The target is a heat-shock protein from Rhodospirillales.

Target sequence: MAAGGDEDRDWQRLDKWLWCARVAKTRADCSRLVARGAVRLNRQPVDKPHAKLRPGDVMTLALGGPERGSVRVWRILALAGRRGPAPEARALYEDLTEPPPGAPPPAAP

Starting nanobody, numbered sequentially along the chain: QVQLVESGGGLVQAGGSLRLSCAASGFLLRRQSVHWYRQAPGKEREWVAAISSKRGRTHYADSVKGRFTISRDNAKNTVYLQMNSLKPEDTAVYYCNVMIVEGILDYLQYWGQGTQVTVSS

Every structure here is predicted, and every effect reflects a computed assessment of the interface rather than a measurement.

The first mutant carries I104V, Y107R and L108T, and comes out far behind the starting design in the prediction. The binder's Tyr107 originally lies against target Arg43 and Val58 and hydrogen-bonds with that arginine, while binder Ile104 and Leu108 only graze the surface. The mutant cannot be placed reliably, so loss of the aromatic ring is only a likely cause. The starting design remains the incumbent, the best so far.

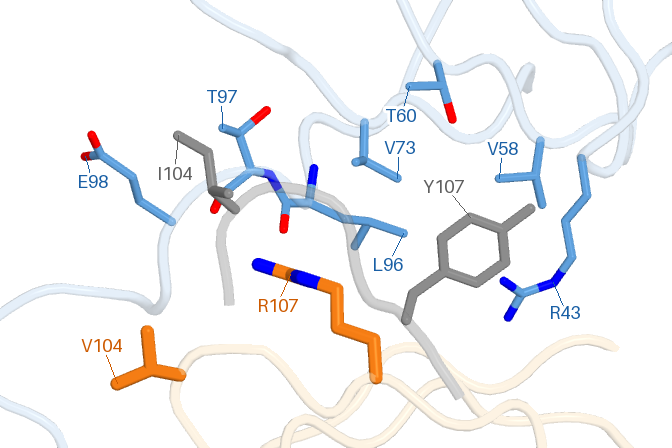
Y107R and I104V overlaid on the incumbent's pose near target Arg43, Val58 and Val73, with old side chains gray, new ones orange and target residues blue. Here and below, any dashes link polar atoms that lie close in one sampled model; the text goes by what most predictions agree on, which may be fewer bonds.

R31K, Y107S and L108F together are predicted to impair binding severely. No dependable pose emerges. The binder's Arg31 has no steady contact to lose, so suspicion falls again on position 107, where serine is probably too small and polar to cover target Val58. However, both mutants so far also replace binder Leu108.

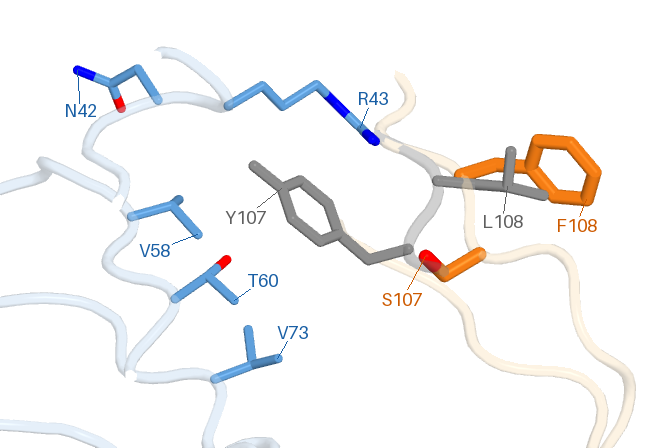
Y107S and L108F overlaid on the incumbent's pose near target Asn42, Arg43 and Val58.

With M99V, I104P and Y107L, the modelled interface improves greatly, and this mutant becomes the incumbent. Binder Val99 keeps methionine's contacts with target Val58 and Leu96 and adds target Arg75. Binder Leu107 preserves the packing and its own backbone hydrogen bond to target Arg43, while binder Pro104 touches only lightly. The pose shifts: binder Ser53 gains hydrogen bonds to target Glu94, binder Arg57 meets target Ala91, and binder His35 loses its hydrogen bonds. No single mutation can take the credit.

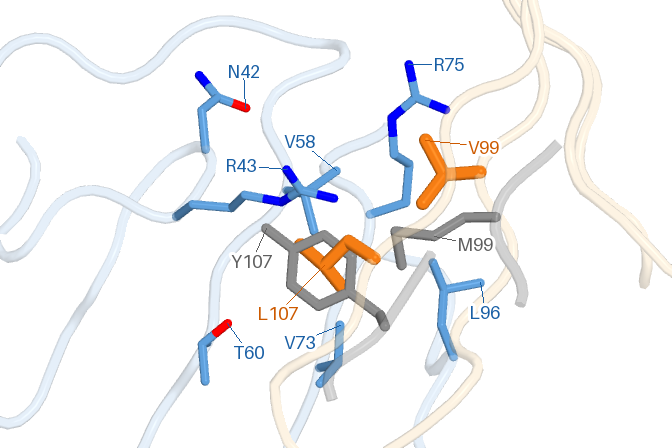
Y107L and M99V beside target Arg43, Val58, Arg75 and Leu96.

Combining V98T, V99Y and L105R makes the modelled interface deteriorate sharply. Binder Tyr99 meets the same target residues as valine, binder Thr98 still just brushes target Arg75, and binder Arg105 finds no steady partner. The contacts do not explain the drop, although tyrosine may be too bulky here.

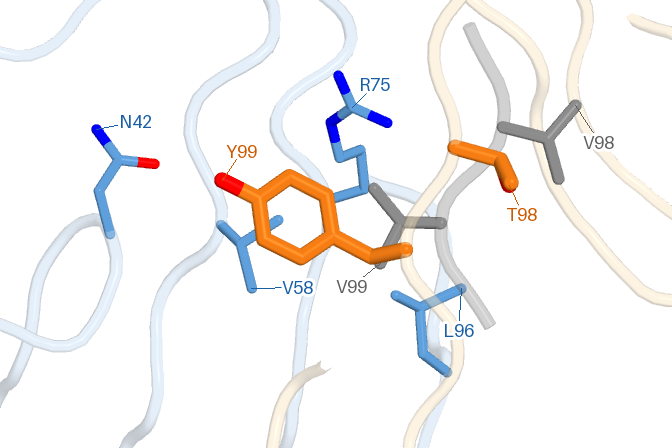
V99Y and V98T beside target Val58, Arg75 and Leu96.

The mutant with A50W, S53Q and E102K falls far behind in the prediction. In the incumbent, binder Ser53 hydrogen-bonds to target Glu94, and the backbone of binder Glu102 to target Glu98. The mutant's placement is uncertain, but glutamine may overshoot serine's short reach, or tryptophan may crowd target Leu77.

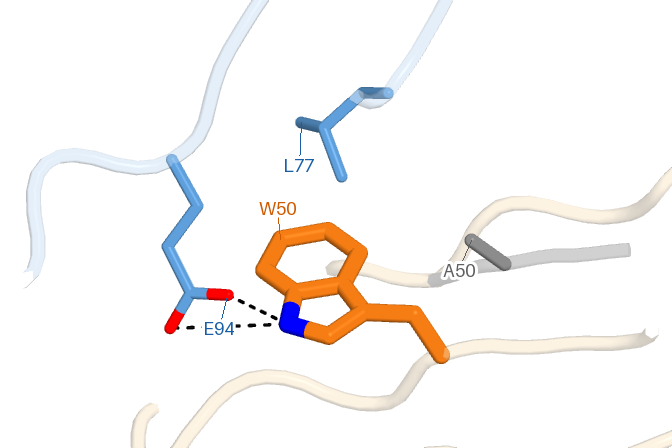
A50W beside target Leu77 and Glu94.

H59E, D106S and L108F are predicted to impair binding greatly. Of the binder residues replaced, only His59 makes substantial contact, resting on target Leu77 and Ala78. A carboxylate would plausibly suit that nonpolar patch poorly, though there is no trustworthy pose to check.

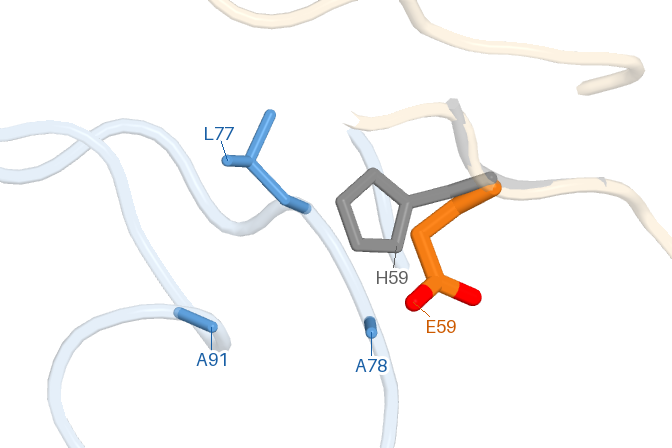
H59E overlaid on the incumbent's pose near target Leu77, Ala78 and Ala91.

Pairing S33G with G103D leaves predicted binding about the same, and the incumbent stays. Binder position 33 still skims target Glu94, while position 103 gives up a faint contact with target Glu98. Neither is much engaged in this design, which may explain the tolerance.

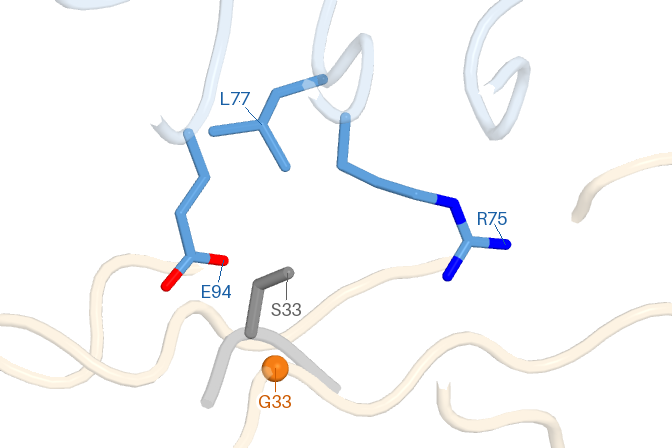
S33G beside target Arg75, Leu77 and Glu94.

Under H59W and V101K, the modelled interface deteriorates drastically. The incumbent's Val101 nestles against target Val73, Leu96 and Glu98, so lysine would bring a charge into largely hydrophobic surroundings. Tryptophan may also be too large for histidine's place on target Leu77. Both are inferences, as the mutant has no reliable placement.

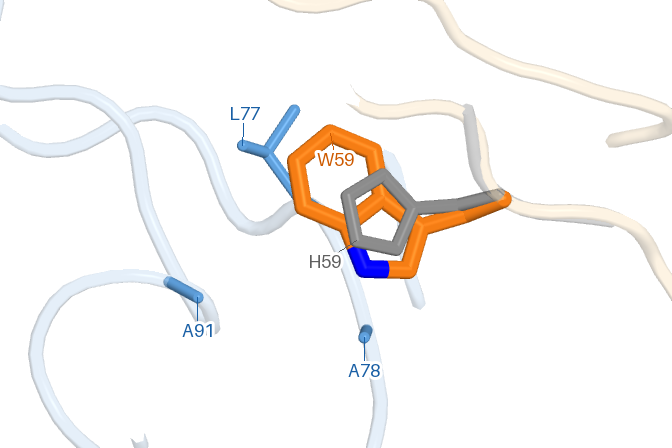
H59W overlaid on the incumbent's pose near target Leu77, Ala78 and Ala91.

R57Y with V101T also comes out far behind in the prediction. No convincing pose is found. Threonine nearly matches valine in shape, so its hydroxyl may be unwelcome beside target Val73 and Leu96. Replacing binder Arg57, which leans on target Ala91, could matter too.

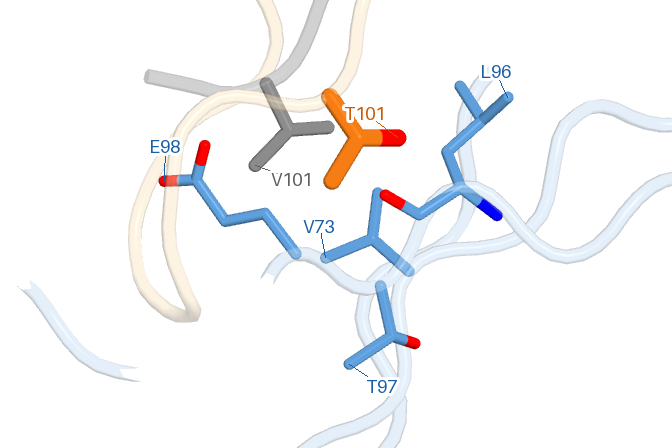
V101T overlaid on the incumbent's pose near target Val73, Leu96 and Glu98.

The mutations R31F, Q32N and S53A are predicted to impair binding. The pose shifts, and binder Phe31 reaches target Pro104, but binder Ala53 loses serine's hydrogen bonds to target Glu94 and binder Asn32 has no steady contact. The lost bonds probably outweigh the new packing.

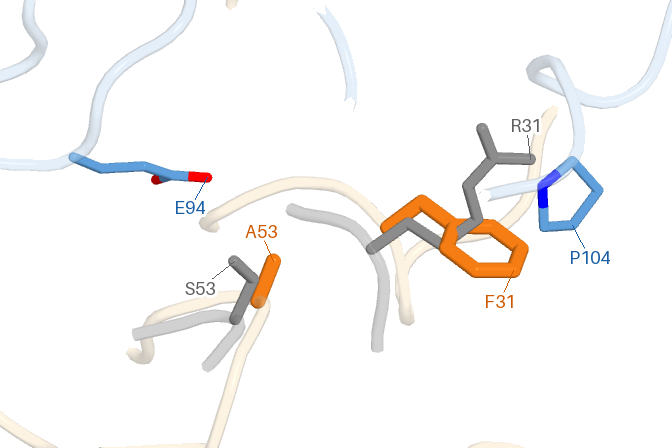
R31F and S53A beside target Glu94 and Pro104.

Q32Y and L107Y come out ahead in the prediction and are carried forward. Binder Tyr32 only grazes target Glu94, as glutamine does, and the restored Tyr107 makes the same contacts as leucine. The gains appear nearby: the backbone of binder Ser33 hydrogen-bonds to target Glu94, and binder Leu105 settles on target Val71. The benefit may therefore come from how the loops sit.

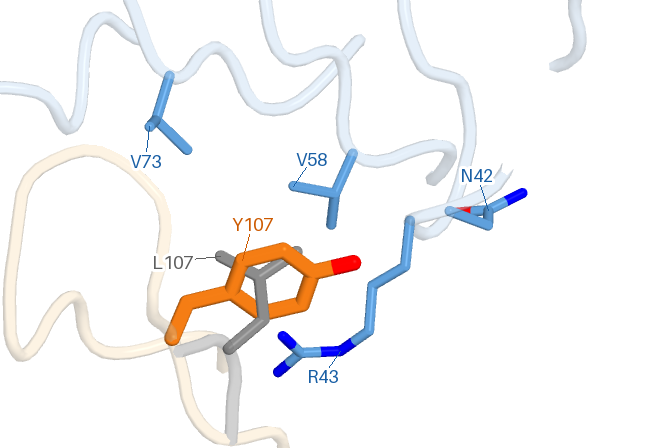
L107Y beside target Arg43, Val58 and Val73.

R31Y, L105G and Q109E are predicted to improve binding, giving a new incumbent. Where arginine hardly touches, binder Tyr31 lies along target Pro100, Gly102, Ala103 and Pro104 and hydrogen-bonds to that glycine's backbone. Binder Gly26, Phe27 and Leu28 also engage this tail, at target Ala107, Pro106 and Pro104 respectively. Aromatic rings pack well on prolines, and binder Gly105 and Glu109 make only faint contacts, so the tyrosine is the likeliest contributor, though it is not tested alone.

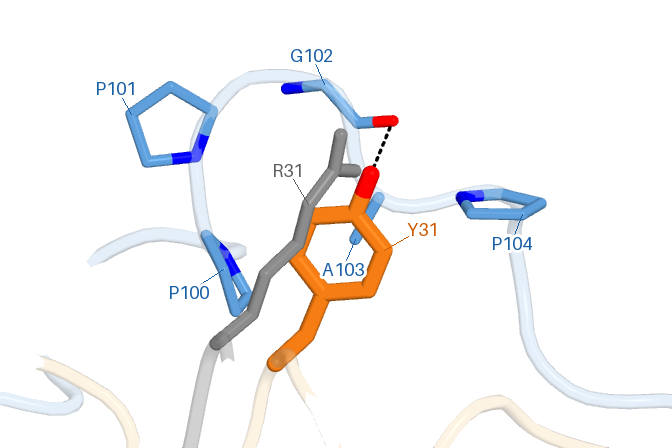
R31Y beside target Pro100, Gly102, Ala103 and Pro104.

With Y32V, S53G and V99G, the modelled interface deteriorates severely. Each mutation removes a working binder side chain: Tyr32 now rests on target Pro100, Ser53 bonds to target Glu94, and Val99 sits among target Val58, Arg75 and Leu96. The glycines may also loosen their loops, and no pose can be assigned with confidence.

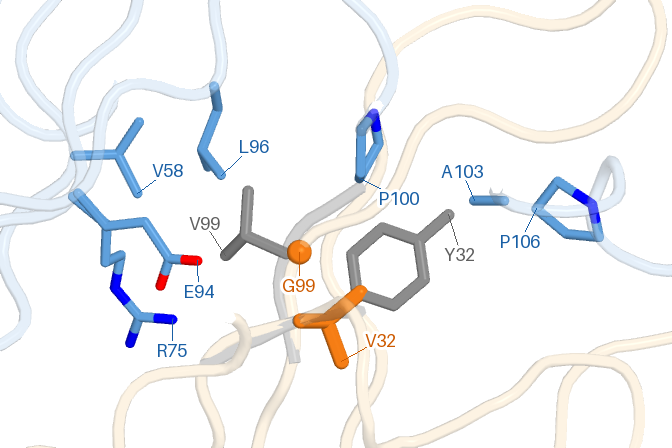
V99G and Y32V overlaid on the incumbent's pose near target Val58, Arg75, Leu96 and Pro100.

A mutant bearing G26Y, S52R and Y107L comes out behind in the prediction. Binder Tyr26 trades a backbone hydrogen bond with target Ala107 for packing on target Pro109, and binder Tyr31 loses its bond to target Gly102. Binder Leu107 contacts target Val73 in place of Val58. Binder Arg52 gains packing and binder Glu109 forms a salt bridge with target Arg43, but these apparently cannot offset a looser hold on the tail.

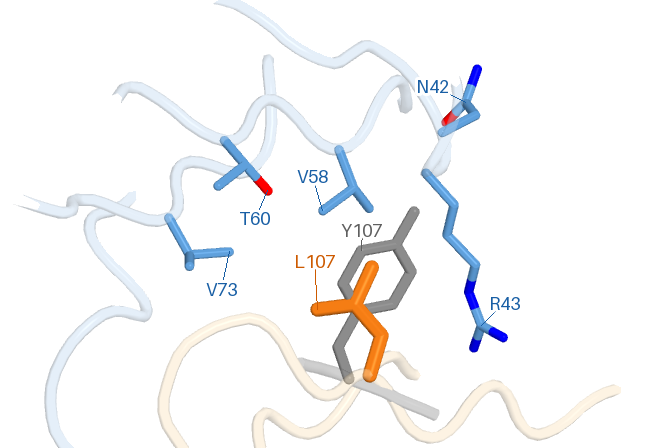
Y107L beside target Arg43, Val58 and Val73.

Y31Q plus Y107T is predicted to impair binding heavily. Binder Gln31 retains only target Pro100, and binder residues 26 to 28 lose their tail contacts. Binder Thr107 hydrogen-bonds to target Arg43 but no longer packs against it or target Val58, suggesting that polar contacts cannot replace the rings' broad surfaces.

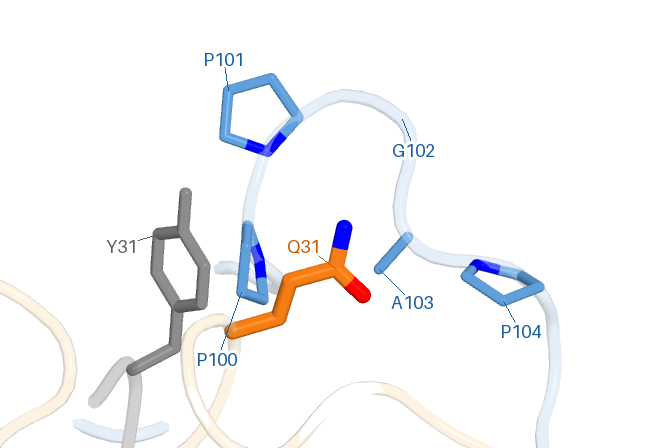
Y31Q beside target Pro100, Gly102, Ala103 and Pro104.

S33E, H35L and V101E put the mutant far behind in the prediction. Its pose is unresolved, but the old contacts suggest reasons. Binder Glu33 would face the like-charged target Glu94, serine's hydrogen-bond partner, and binder Glu101 would set a charge against target Val73 and Leu96. Replacing binder His35 may also disturb packing on target Arg75.

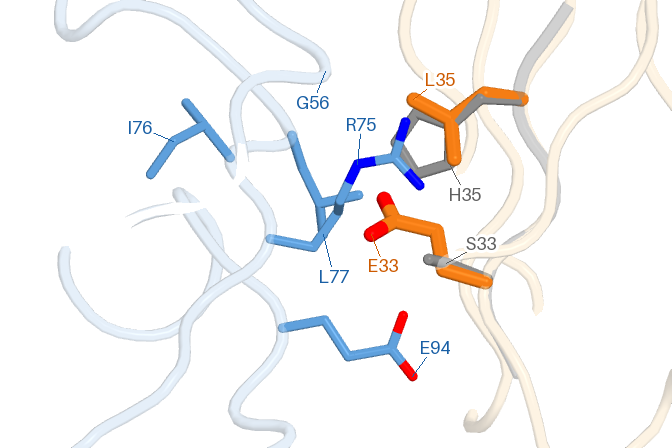
S33E and H35L overlaid on the incumbent's pose near target Arg75, Leu77 and Glu94.

After Y32I and S33N, the modelled interface deteriorates greatly. Binder Ile32 still touches target Pro100 and binder Asn33 still bonds to target Glu94, so local contacts explain little. The cause may be rearrangement along the target's tail, where binder residues 26 to 28 lose their former contacts as others form.

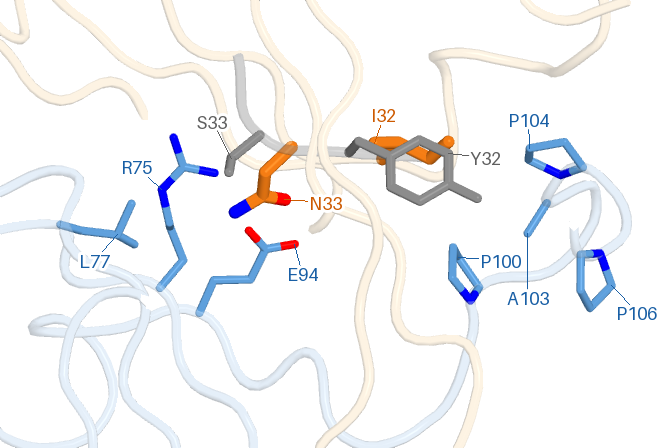
Y32I and S33N beside target Glu94, Pro100, Pro104 and Pro106.

The best design overall carries R31Y, Q32Y, M99V, I104P, L105G and Q109E, with binder position 107 back at its original tyrosine. It comes out far ahead of the start in the prediction, with a confidently modelled interface.

Final sequence: QVQLVESGGGLVQAGGSLRLSCAASGFLLRYYSVHWYRQAPGKEREWVAAISSKRGRTHYADSVKGRFTISRDNAKNTVYLQMNSLKPEDTAVYYCNVVIVEGPGDYLEYWGQGTQVTVSS

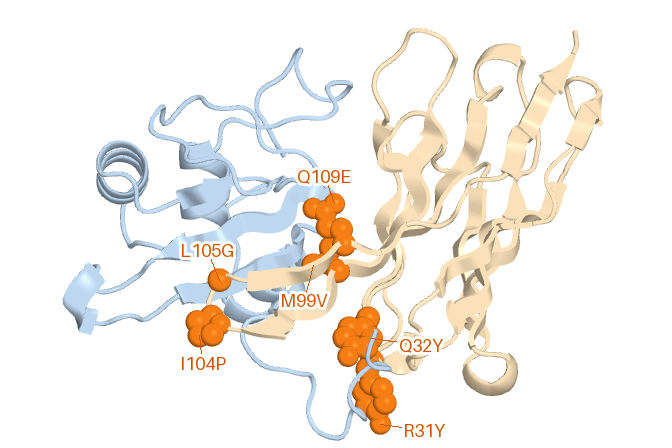
The whole final complex, with the target pale blue, the binder pale orange and side chains that differ from the start as orange spheres.

Because the mutations come in groups, the preferences at each position are inferred. The predictions favor a hydrophobic center in the binder's CDR3 loop: valines at 99 and 101 covering target Val58, Val73 and Leu96, and tyrosine at 107, with leucine a workable alternative, against target Arg43 and Val58. Around it, they favor serines at binder 33 and 53 bonding to target Glu94. The best model also retains binder His35, Tyr37 and Asn97 around target Arg75, binder Trp47 on target Pro55 and Gly56, and binder His59 on target Leu77. For the target's proline-rich tail, the predictions favor tyrosines at binder 31 and 32, supported by the binder's Gly26, Phe27, Leu28 and Ile100.

The binder changes they disfavor are polar or charged replacements at 101 and 107, glycine or a bulky ring at 99, glutamate or tryptophan at 59, larger side chains at 33, loss of serine at 53, and changes that disturb the CDR1 loop's hold on the target's tail.